Client: My target is an HPt domain-containing protein from Gammaproteobacteria, possibly just one domain of it.

Target sequence: MTENNAAAFDKNAFNTLLGSDDASSLSPLFDRALESLTQFVNADNFDYSQLEFDAHKLKTTCTQLGVKRLANVFLSLEHAAAQGDAARCDALIRMLKSEFAQIQDSLRRHSELLMREAKPSS

Starting minibinder, 71 residues: SDAGAPSDAAVEQLLEILKVLLDNAAEAGSEKLFKAVDKVYKVQLKKFSKKQQKKIIKRYKKMAKKARAMQ

The predicted pose of the binder on its target:
Amino acid sequence: MTENNAAAFDKNAFNTLLGSDDASSLSPLFDRALESLTQFVNADNFDYSQLEFDAHKLKTTCTQLGVKRLANVFLSLEHAAAQGDAARCDALIRMLKSEFAQIQDSLRRHSELLMREAKPSS
Amino acid sequence: SDAGAPSDAAVEQLLEILKVLLDNAAEAGSEKLFKAVDKVYKVQLKKFSKKQQKKIIKRYKKMAKKARAMQ
């Protein structure tokens, strides 16, 4: 599907990539992936020696979560970290924080939907 | 039969997906998450040829052992 807006969220990406419709498996995995992304983006300090590795992992996490724009920013961050370009890393981290803020509620609502689908009743 | 089997690139893509899911499970220290990853792995494995499955099984077992050791 072609992305047509600034903060697109593909809610079907996770189950498509994991090849499963089983909410009991998908819900905890989605929630944990979202928590990993949230912890990174909201961090006060960043370990620049690990930044290339962290950016690579979170690029994949964002792809799984269906947030391709964030995944592309993490790809750029991975490349900047590999080059030792600290100023560019800092600019990309600011971009990640801004873009995550725009989509965070959509991700959280989807995690809650999966949690409800994993249970027989509320 | 290898006819219509996914590409070798699809094998590597699956392994990358599973590695990140395992790393997330290890960060949380959660057996529930490891079990959820195992379920995804088993469903996905069936989509590959027998030759590809042997490679995926060997590499997944190694990644899962390492991930469990990291917690």

What is the site like?

Consultant: It is mostly helical. Target L17, L18, P28 and L29 offer nonpolar surface, R32 and K57 positive charge, and S25, S36, H56, T60 and Q64 hydrogen-bond partners. Binder helix 1 meets it through positions 16 to 28, and helix 2 through positions in the thirties and forties. All structures and outcomes here are predictions, with no affinity measurements behind them.

Client: What comes of I to S at position 17, N to D at 24, K to N at 39 and K to R at 47?

Consultant: Binder I17 touches target L17 and Q64, N24 has a backbone hydrogen bond with target R32, and both lysines make only glancing contact. The variant is predicted to strengthen binding and becomes the running best. D24 adds a salt bridge to target K57 and a hydrogen bond to target S36, while N39 bonds to target S25. An acid between two basic residues plausibly helps, though no mutation is isolated.

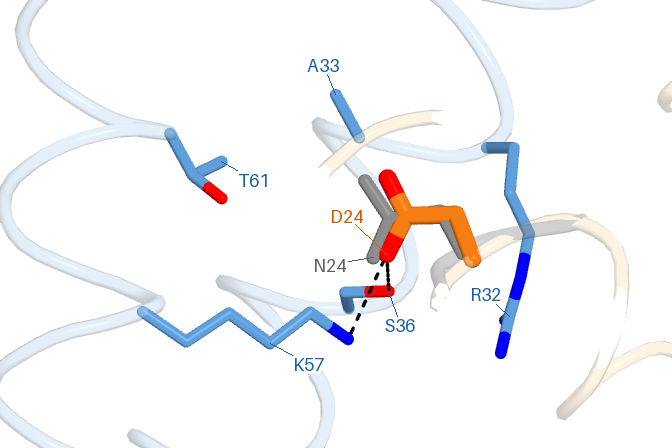
N to D at position 24 near target R32, S36 and K57, with the old side chain gray, the new orange and target residues blue. Throughout, dashed lines are the polar contacts of just the one model drawn; a bond that most other predictions lack is treated as absent in the text.

Client: And S to I at position 17, D to Y at 23, A to D at 36 and R to N at 47?

Consultant: S17 has a backbone bond with target Q64, A36 rests on target S25 and L29, and D23 and R47 graze the target. Predicted affinity falls. D36 loses target S25, and binder E27 loses its bridge to target K57. Placing charge against target L29 may be costly.

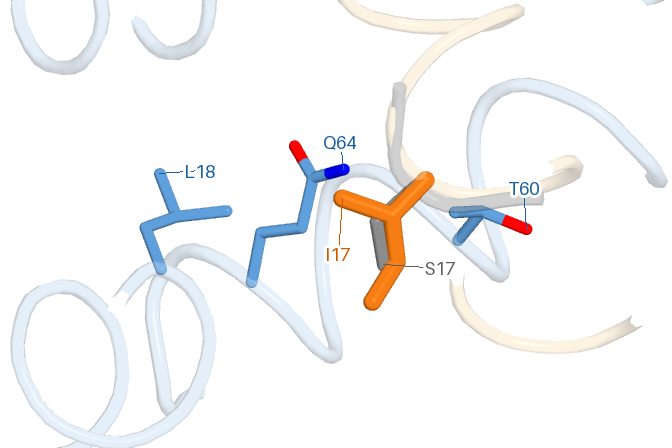
S to I at position 17, with target L18, T60 and Q64.

Client: What about S to N at position 17, A to S at 36, V to T at 37 and V to K at 43?

Consultant: S17 and A36 sit as just described, V37 brushes target L29, and V43 has no lasting contact. Predicted affinity rises, making this the running best. N17 adds a hydrogen bond to target Q64, and binder Q44 gains one to the backbone of target L17. These may contribute, while the small serine preserves the packing at 36.

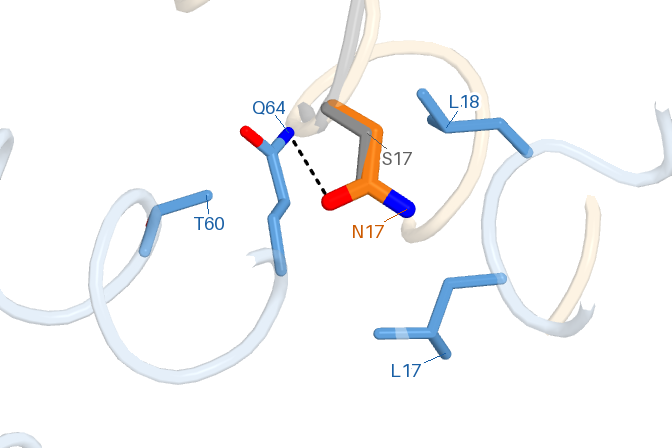
S to N at position 17, with target L17, L18 and Q64.

Client: How about E to L at position 16, N to L at 17, E to Y at 27 and T to V at 37?

Consultant: E16 hydrogen-bonds to target H56 and T60, N17 to target Q64; E27 pairs with target R32, and T37 skims target L29. Predicted affinity falls sharply, and no reliable complex emerges. Removing several polar anchors together is a likely cause.

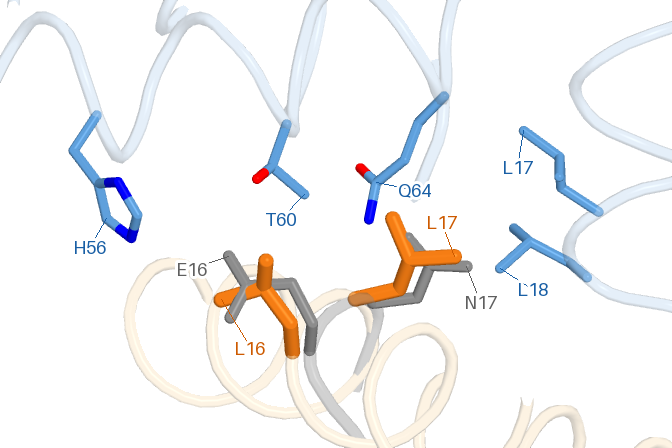
N to L at position 17 and E to L at 16, with target H56, T60 and Q64.

Client: And L to K at position 21, E to K at 27, L to F at 33 and Q to M at 44?

Consultant: L21 lies against target L18 and L29, and L33 against target P28, L29 and R32. E27 pairs with that arginine, and Q44 contacts target L17 and L18. This is predicted to weaken binding greatly, leaving the binder's placement uncertain. Lysine probably suits neither the leucine patch nor the positive one.

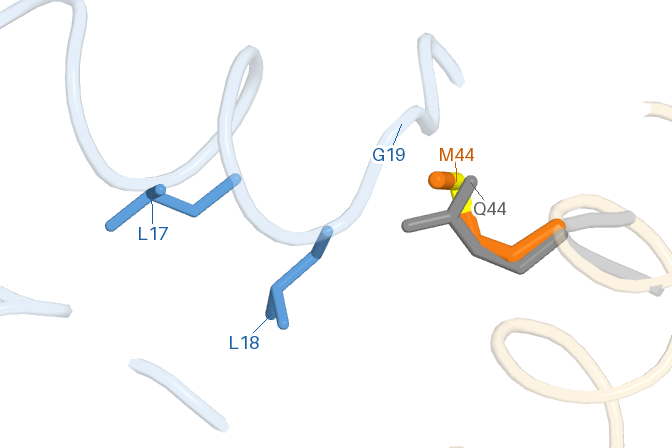
Q to M at position 44, overlaid on the earlier pose, with target L17, L18 and G19.

Client: What of L to S at position 21, D to H at 24 and L to Y at 33?

Consultant: Both leucines cover target L29, and D24 engages target R32, S36 and K57. Predicted affinity drops steeply. H24 reaches target A33 and T61 but lacks the salt bridge, and neither S21 nor Y33 holds target L29. New contacts apparently cannot replace nonpolar burial and charge pairing.

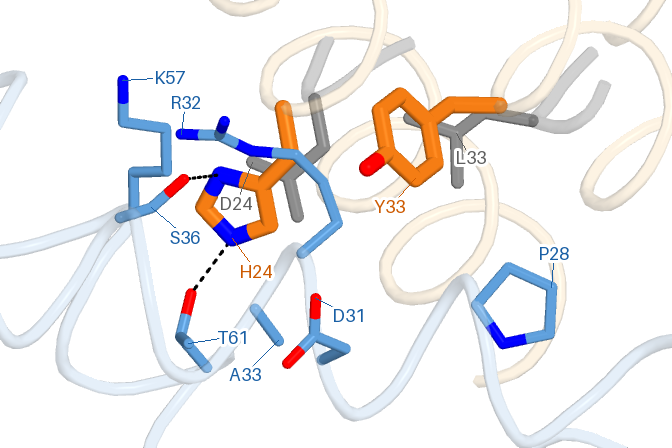
D to H at position 24 and L to Y at 33, with target P28, R32 and K57.

Client: Suppose N to Y at position 17, V to E at 20, K to V at 32 and Q to L at 44?

Consultant: N17 bonds to target Q64, V20 sits against target K57 and T60, K32 against target P28, and Q44 meets target L17 and L18. Modelled binding is much weaker, with no dependable arrangement. Tyrosine may crowd the interface, and burying glutamate may cost more than the nearby lysine repays.

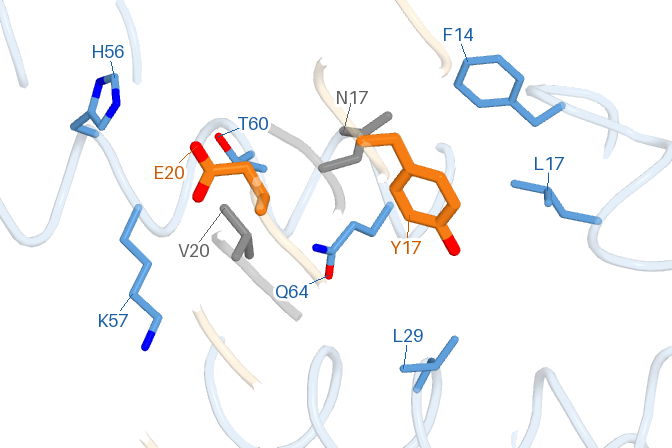
N to Y at position 17 and V to E at 20, with target K57, T60 and Q64.

Client: And E to Y at position 16, D to E at 24, K to R at 43 and Q to T at 44?

Consultant: E16 bonds to target H56 and T60, D24 to target S36 and K57, and Q44 to target L17's backbone; K43 grazes a target loop. The variant is predicted to weaken binding. E24 and R43 add salt bridges to target R32 and D21, respectively, but the hydrogen bonds to target T60 and L17 disappear, which may matter more.

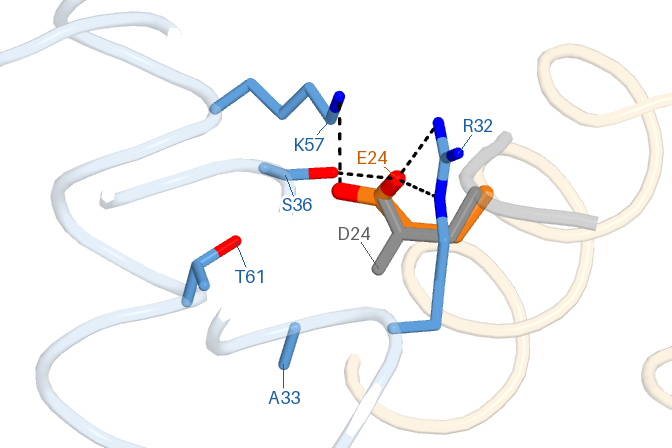
D to E at position 24, with target R32, S36 and K57.

Client: What about D to E at position 24, A to T at 28, K to R at 32 and S to A at 36?

Consultant: D24 and A28 lean on target R32, K32 on target P28, and binder S36 on target S25 and L29. Predicted affinity is essentially unchanged, so the running best stays. Those contacts persist, and E24 bridges both target R32 and K57. Either acid seems acceptable there.

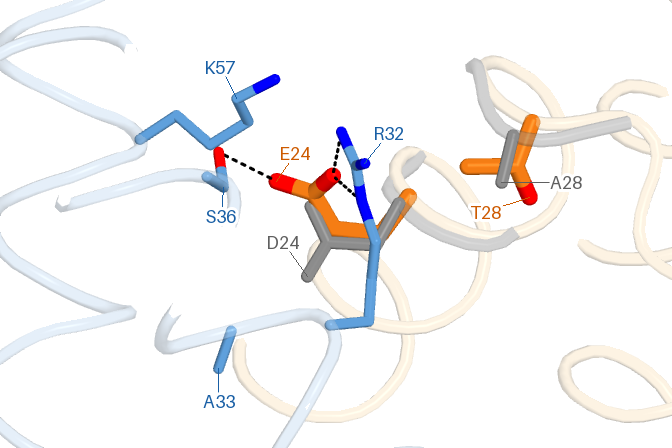
D to E at position 24 and A to T at 28, with target R32 and K57.

Client: Then L to S at position 21, D to E at 24 and S to K at 36?

Consultant: Binder L21 and S36 both touch target L29, and D24 pairs with target K57. Predicted affinity falls heavily, without a trustworthy pose. Since E24 is tolerated in the previous variant, suspicion rests on the lost leucine and the long, charged K36.

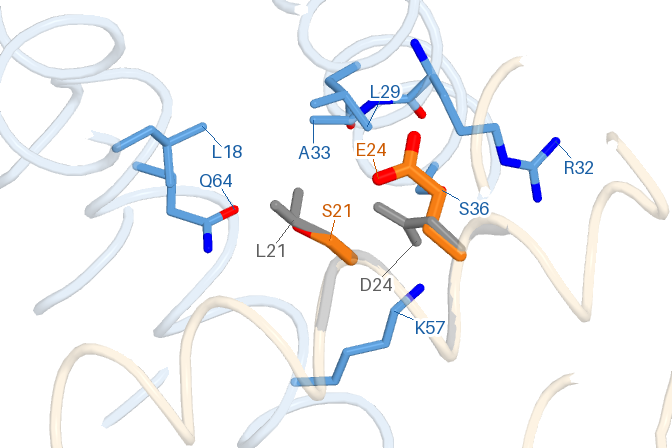
D to E at position 24 and L to S at 21, overlaid on the earlier pose, with target L18, L29 and K57.

Client: And E to M at position 27, L to F at 33, S to G at 36 and K to R at 43?

Consultant: E27 pairs with target R32, binder L33 and S36 cover target L29, and K43 is peripheral. Binding is predicted to weaken. M27 makes no lasting contact, and F33 and G36 largely release target L29. Either loss could explain it.

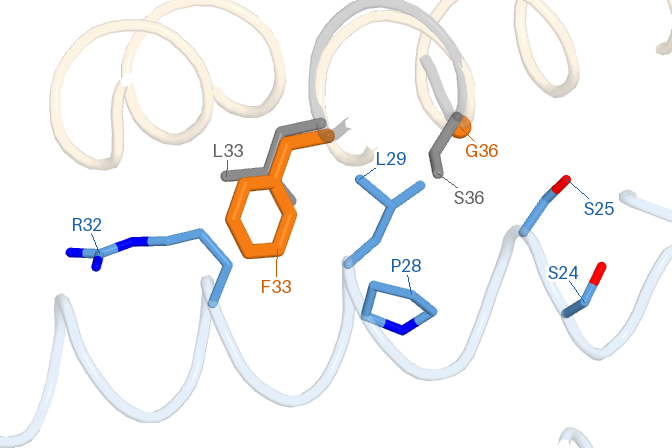
L to F at position 33 and S to G at 36, with target S25, P28 and L29.

Client: How about S to A at position 36, N to K at 39, K to A at 43 and Q to G at 44?

Consultant: Binder S36 and N39 contact target S25, K43 skims the loop around target S20, and Q44 holds target L17 and L18. Predicted affinity stays about level, and the running best stands. The hydrogen bonds from 39 and 44 go, but A43 and V40 settle against target S20, and L14 against target L18. Packing perhaps offsets the lost bonds.

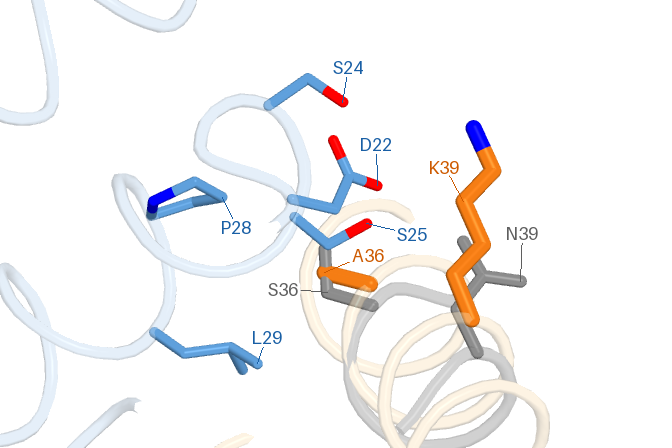
S to A at position 36 and N to K at 39, with target S25 and L29.

Client: What of V to I at position 20, D to G at 24, E to K at 27 and A to G at 28?

Consultant: V20 touches target K57 and T60, and the other three meet target R32. This is predicted to weaken binding severely, and no clear pose forms. Both acids facing the positive patch are gone, and the glycines may loosen helix 1.

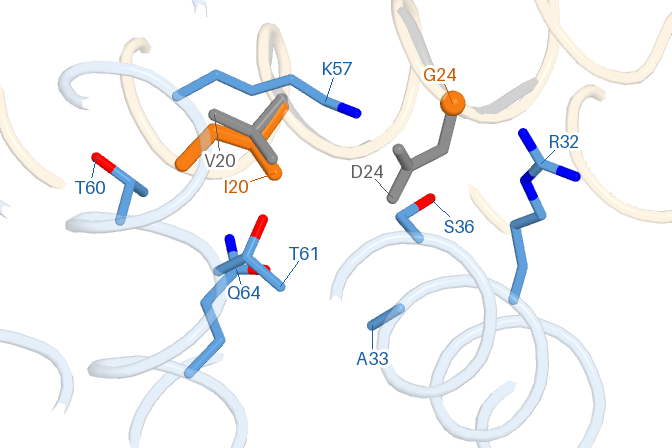
V to I at position 20 and D to G at 24, overlaid on the earlier pose, with target R32, K57 and T60.

Client: And V to A at position 20, L to F at 21, T to E at 37 and N to S at 39?

Consultant: V20 rests on target K57 and T60, L21 and, faintly, T37 on target L29, while N39 bonds to target S25. Predicted affinity is far lower, with the complex unresolved. Reshaping the central packing and adding charge beside it probably spoils the fit.

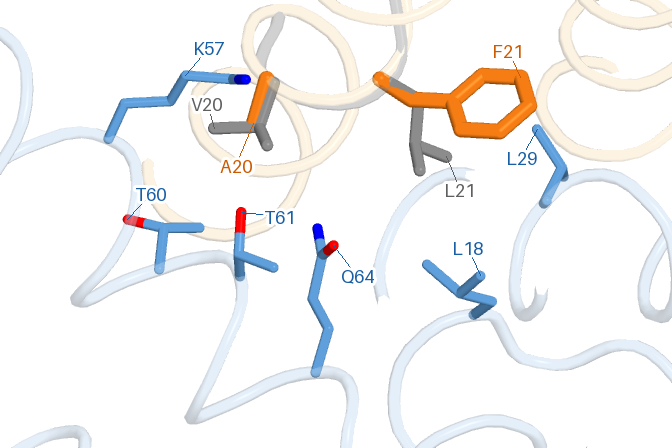
L to F at position 21 and V to A at 20, overlaid on the earlier pose, with target L18, L29 and T60.

Client: Suppose E to W at position 27, S to T at 36 and T to S at 37?

Consultant: E27 bridges to target R32, binder S36 meets target S25 and L29, and T37 brushes the latter. Predicted affinity falls sharply. W27 lies against the arginine without pairing charges, and N39 loses its bond to target S25, though T36 keeps its neighbours. The contacts only partly explain so large a drop.

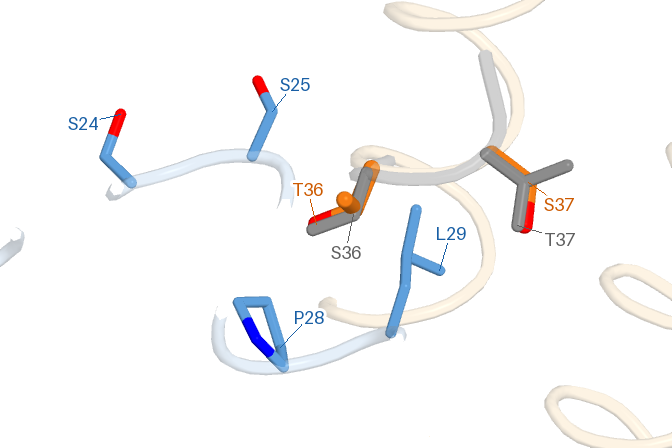
S to T at position 36 and T to S at 37, with target S25, P28 and L29.

Client: What about N to S at position 17, K to A at 43 and Q to G at 44?

Consultant: N17 bonds to target Q64, K43 grazes the target loop, and Q44 contacts target L17 and L18. The variant is predicted to strengthen binding and becomes the running best. S17 nestles against target Q64, keeping the backbone bond; A43 and V40 meet target S20, and L14 reaches target L18. Smaller side chains may allow a closer approach. However, A43 and G44 also appear in a variant with no net gain, so context matters.

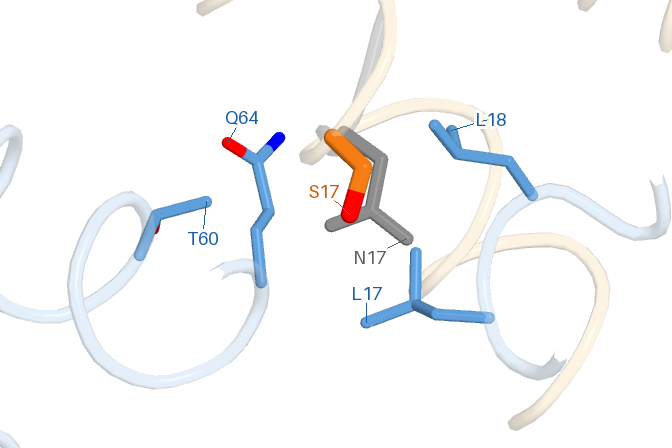
N to S at position 17, with target L18, T60 and Q64.

Client: And L to E at position 14, S to H at 17, N to S at 39 and V to D at 40?

Consultant: L14 touches target L18, S17 target Q64, N39 target S25, and V40 target S20 and L29. Computed affinity plunges, and the binder has no reliable placement. Acids facing the target's leucines would likely shed water without finding a partner.

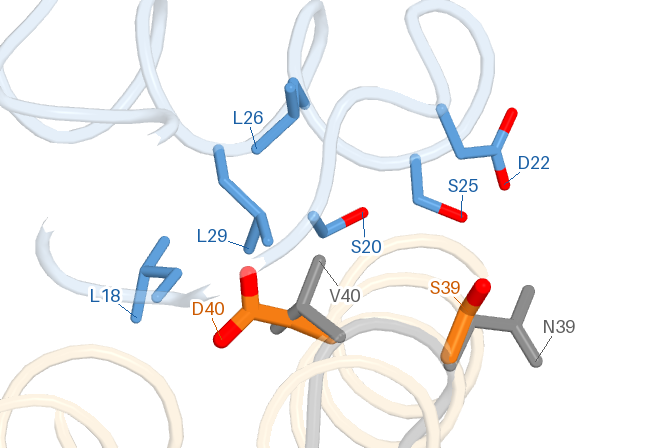
V to D at position 40 and N to S at 39, overlaid on the earlier pose, with target S20, S25 and L29.

Client: How about D to I at position 24, E to S at 27, L to F at 33 and R to E at 47?

Consultant: D24 and E27 engage target R32 and K57, L33 covers target P28 and L29, and R47 bonds to target L17's backbone. Binding is predicted to weaken greatly, with no credible pose. Losing both acids is again a plausible cause.

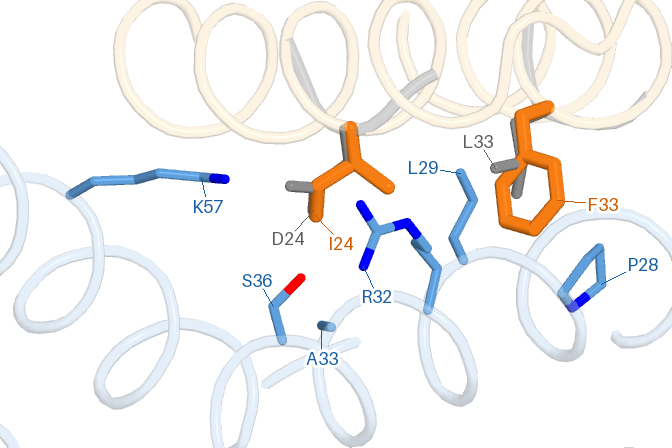
L to F at position 33 and D to I at 24, overlaid on the earlier pose, with target L29, R32 and K57.

Client: Which design is best overall?

Consultant: The running best carrying S17, D24, S36, T37, N39, A43, G44 and R47. Its predicted binding is far stronger than the starting design's, and its interface is modelled with confidence.

Final sequence: SDAGAPSDAAVEQLLESLKVLLDDAAEAGSEKLFKSTDNVYKAGLKRFSKKQQKKIIKRYKKMAKKARAMQ

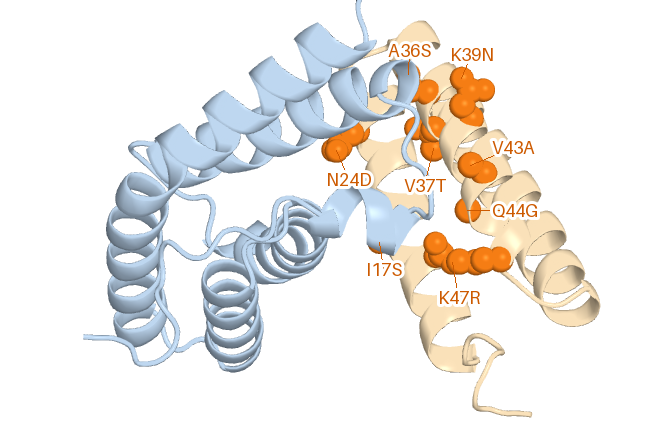
The whole final complex, with the target pale blue, the binder pale orange and side chains that differ from the start as orange spheres.

Client: So what does this target want from a binder?

Consultant: The mutations come in groups, so individual roles remain inferences. The predictions favor a nonpolar core, with binder L14, L21, L33 and V40 over target L18 and L29, and V20 against target K57 and T60. Beside it, they favor acids at 24 and 27 facing target R32 and K57, E16 bonding to target H56 and T60, and N39 to target S25. Compact residues suit the remaining close spots: serine or asparagine at 17, serine or alanine at 36, and alanine at 43 with glycine at 44.

They disfavor charged or aromatic replacements in the core, serine at 21, larger residues at 36, and removing the acids. Extra salt bridges or hydrogen bonds are not expected to help when existing anchors are given up along the way.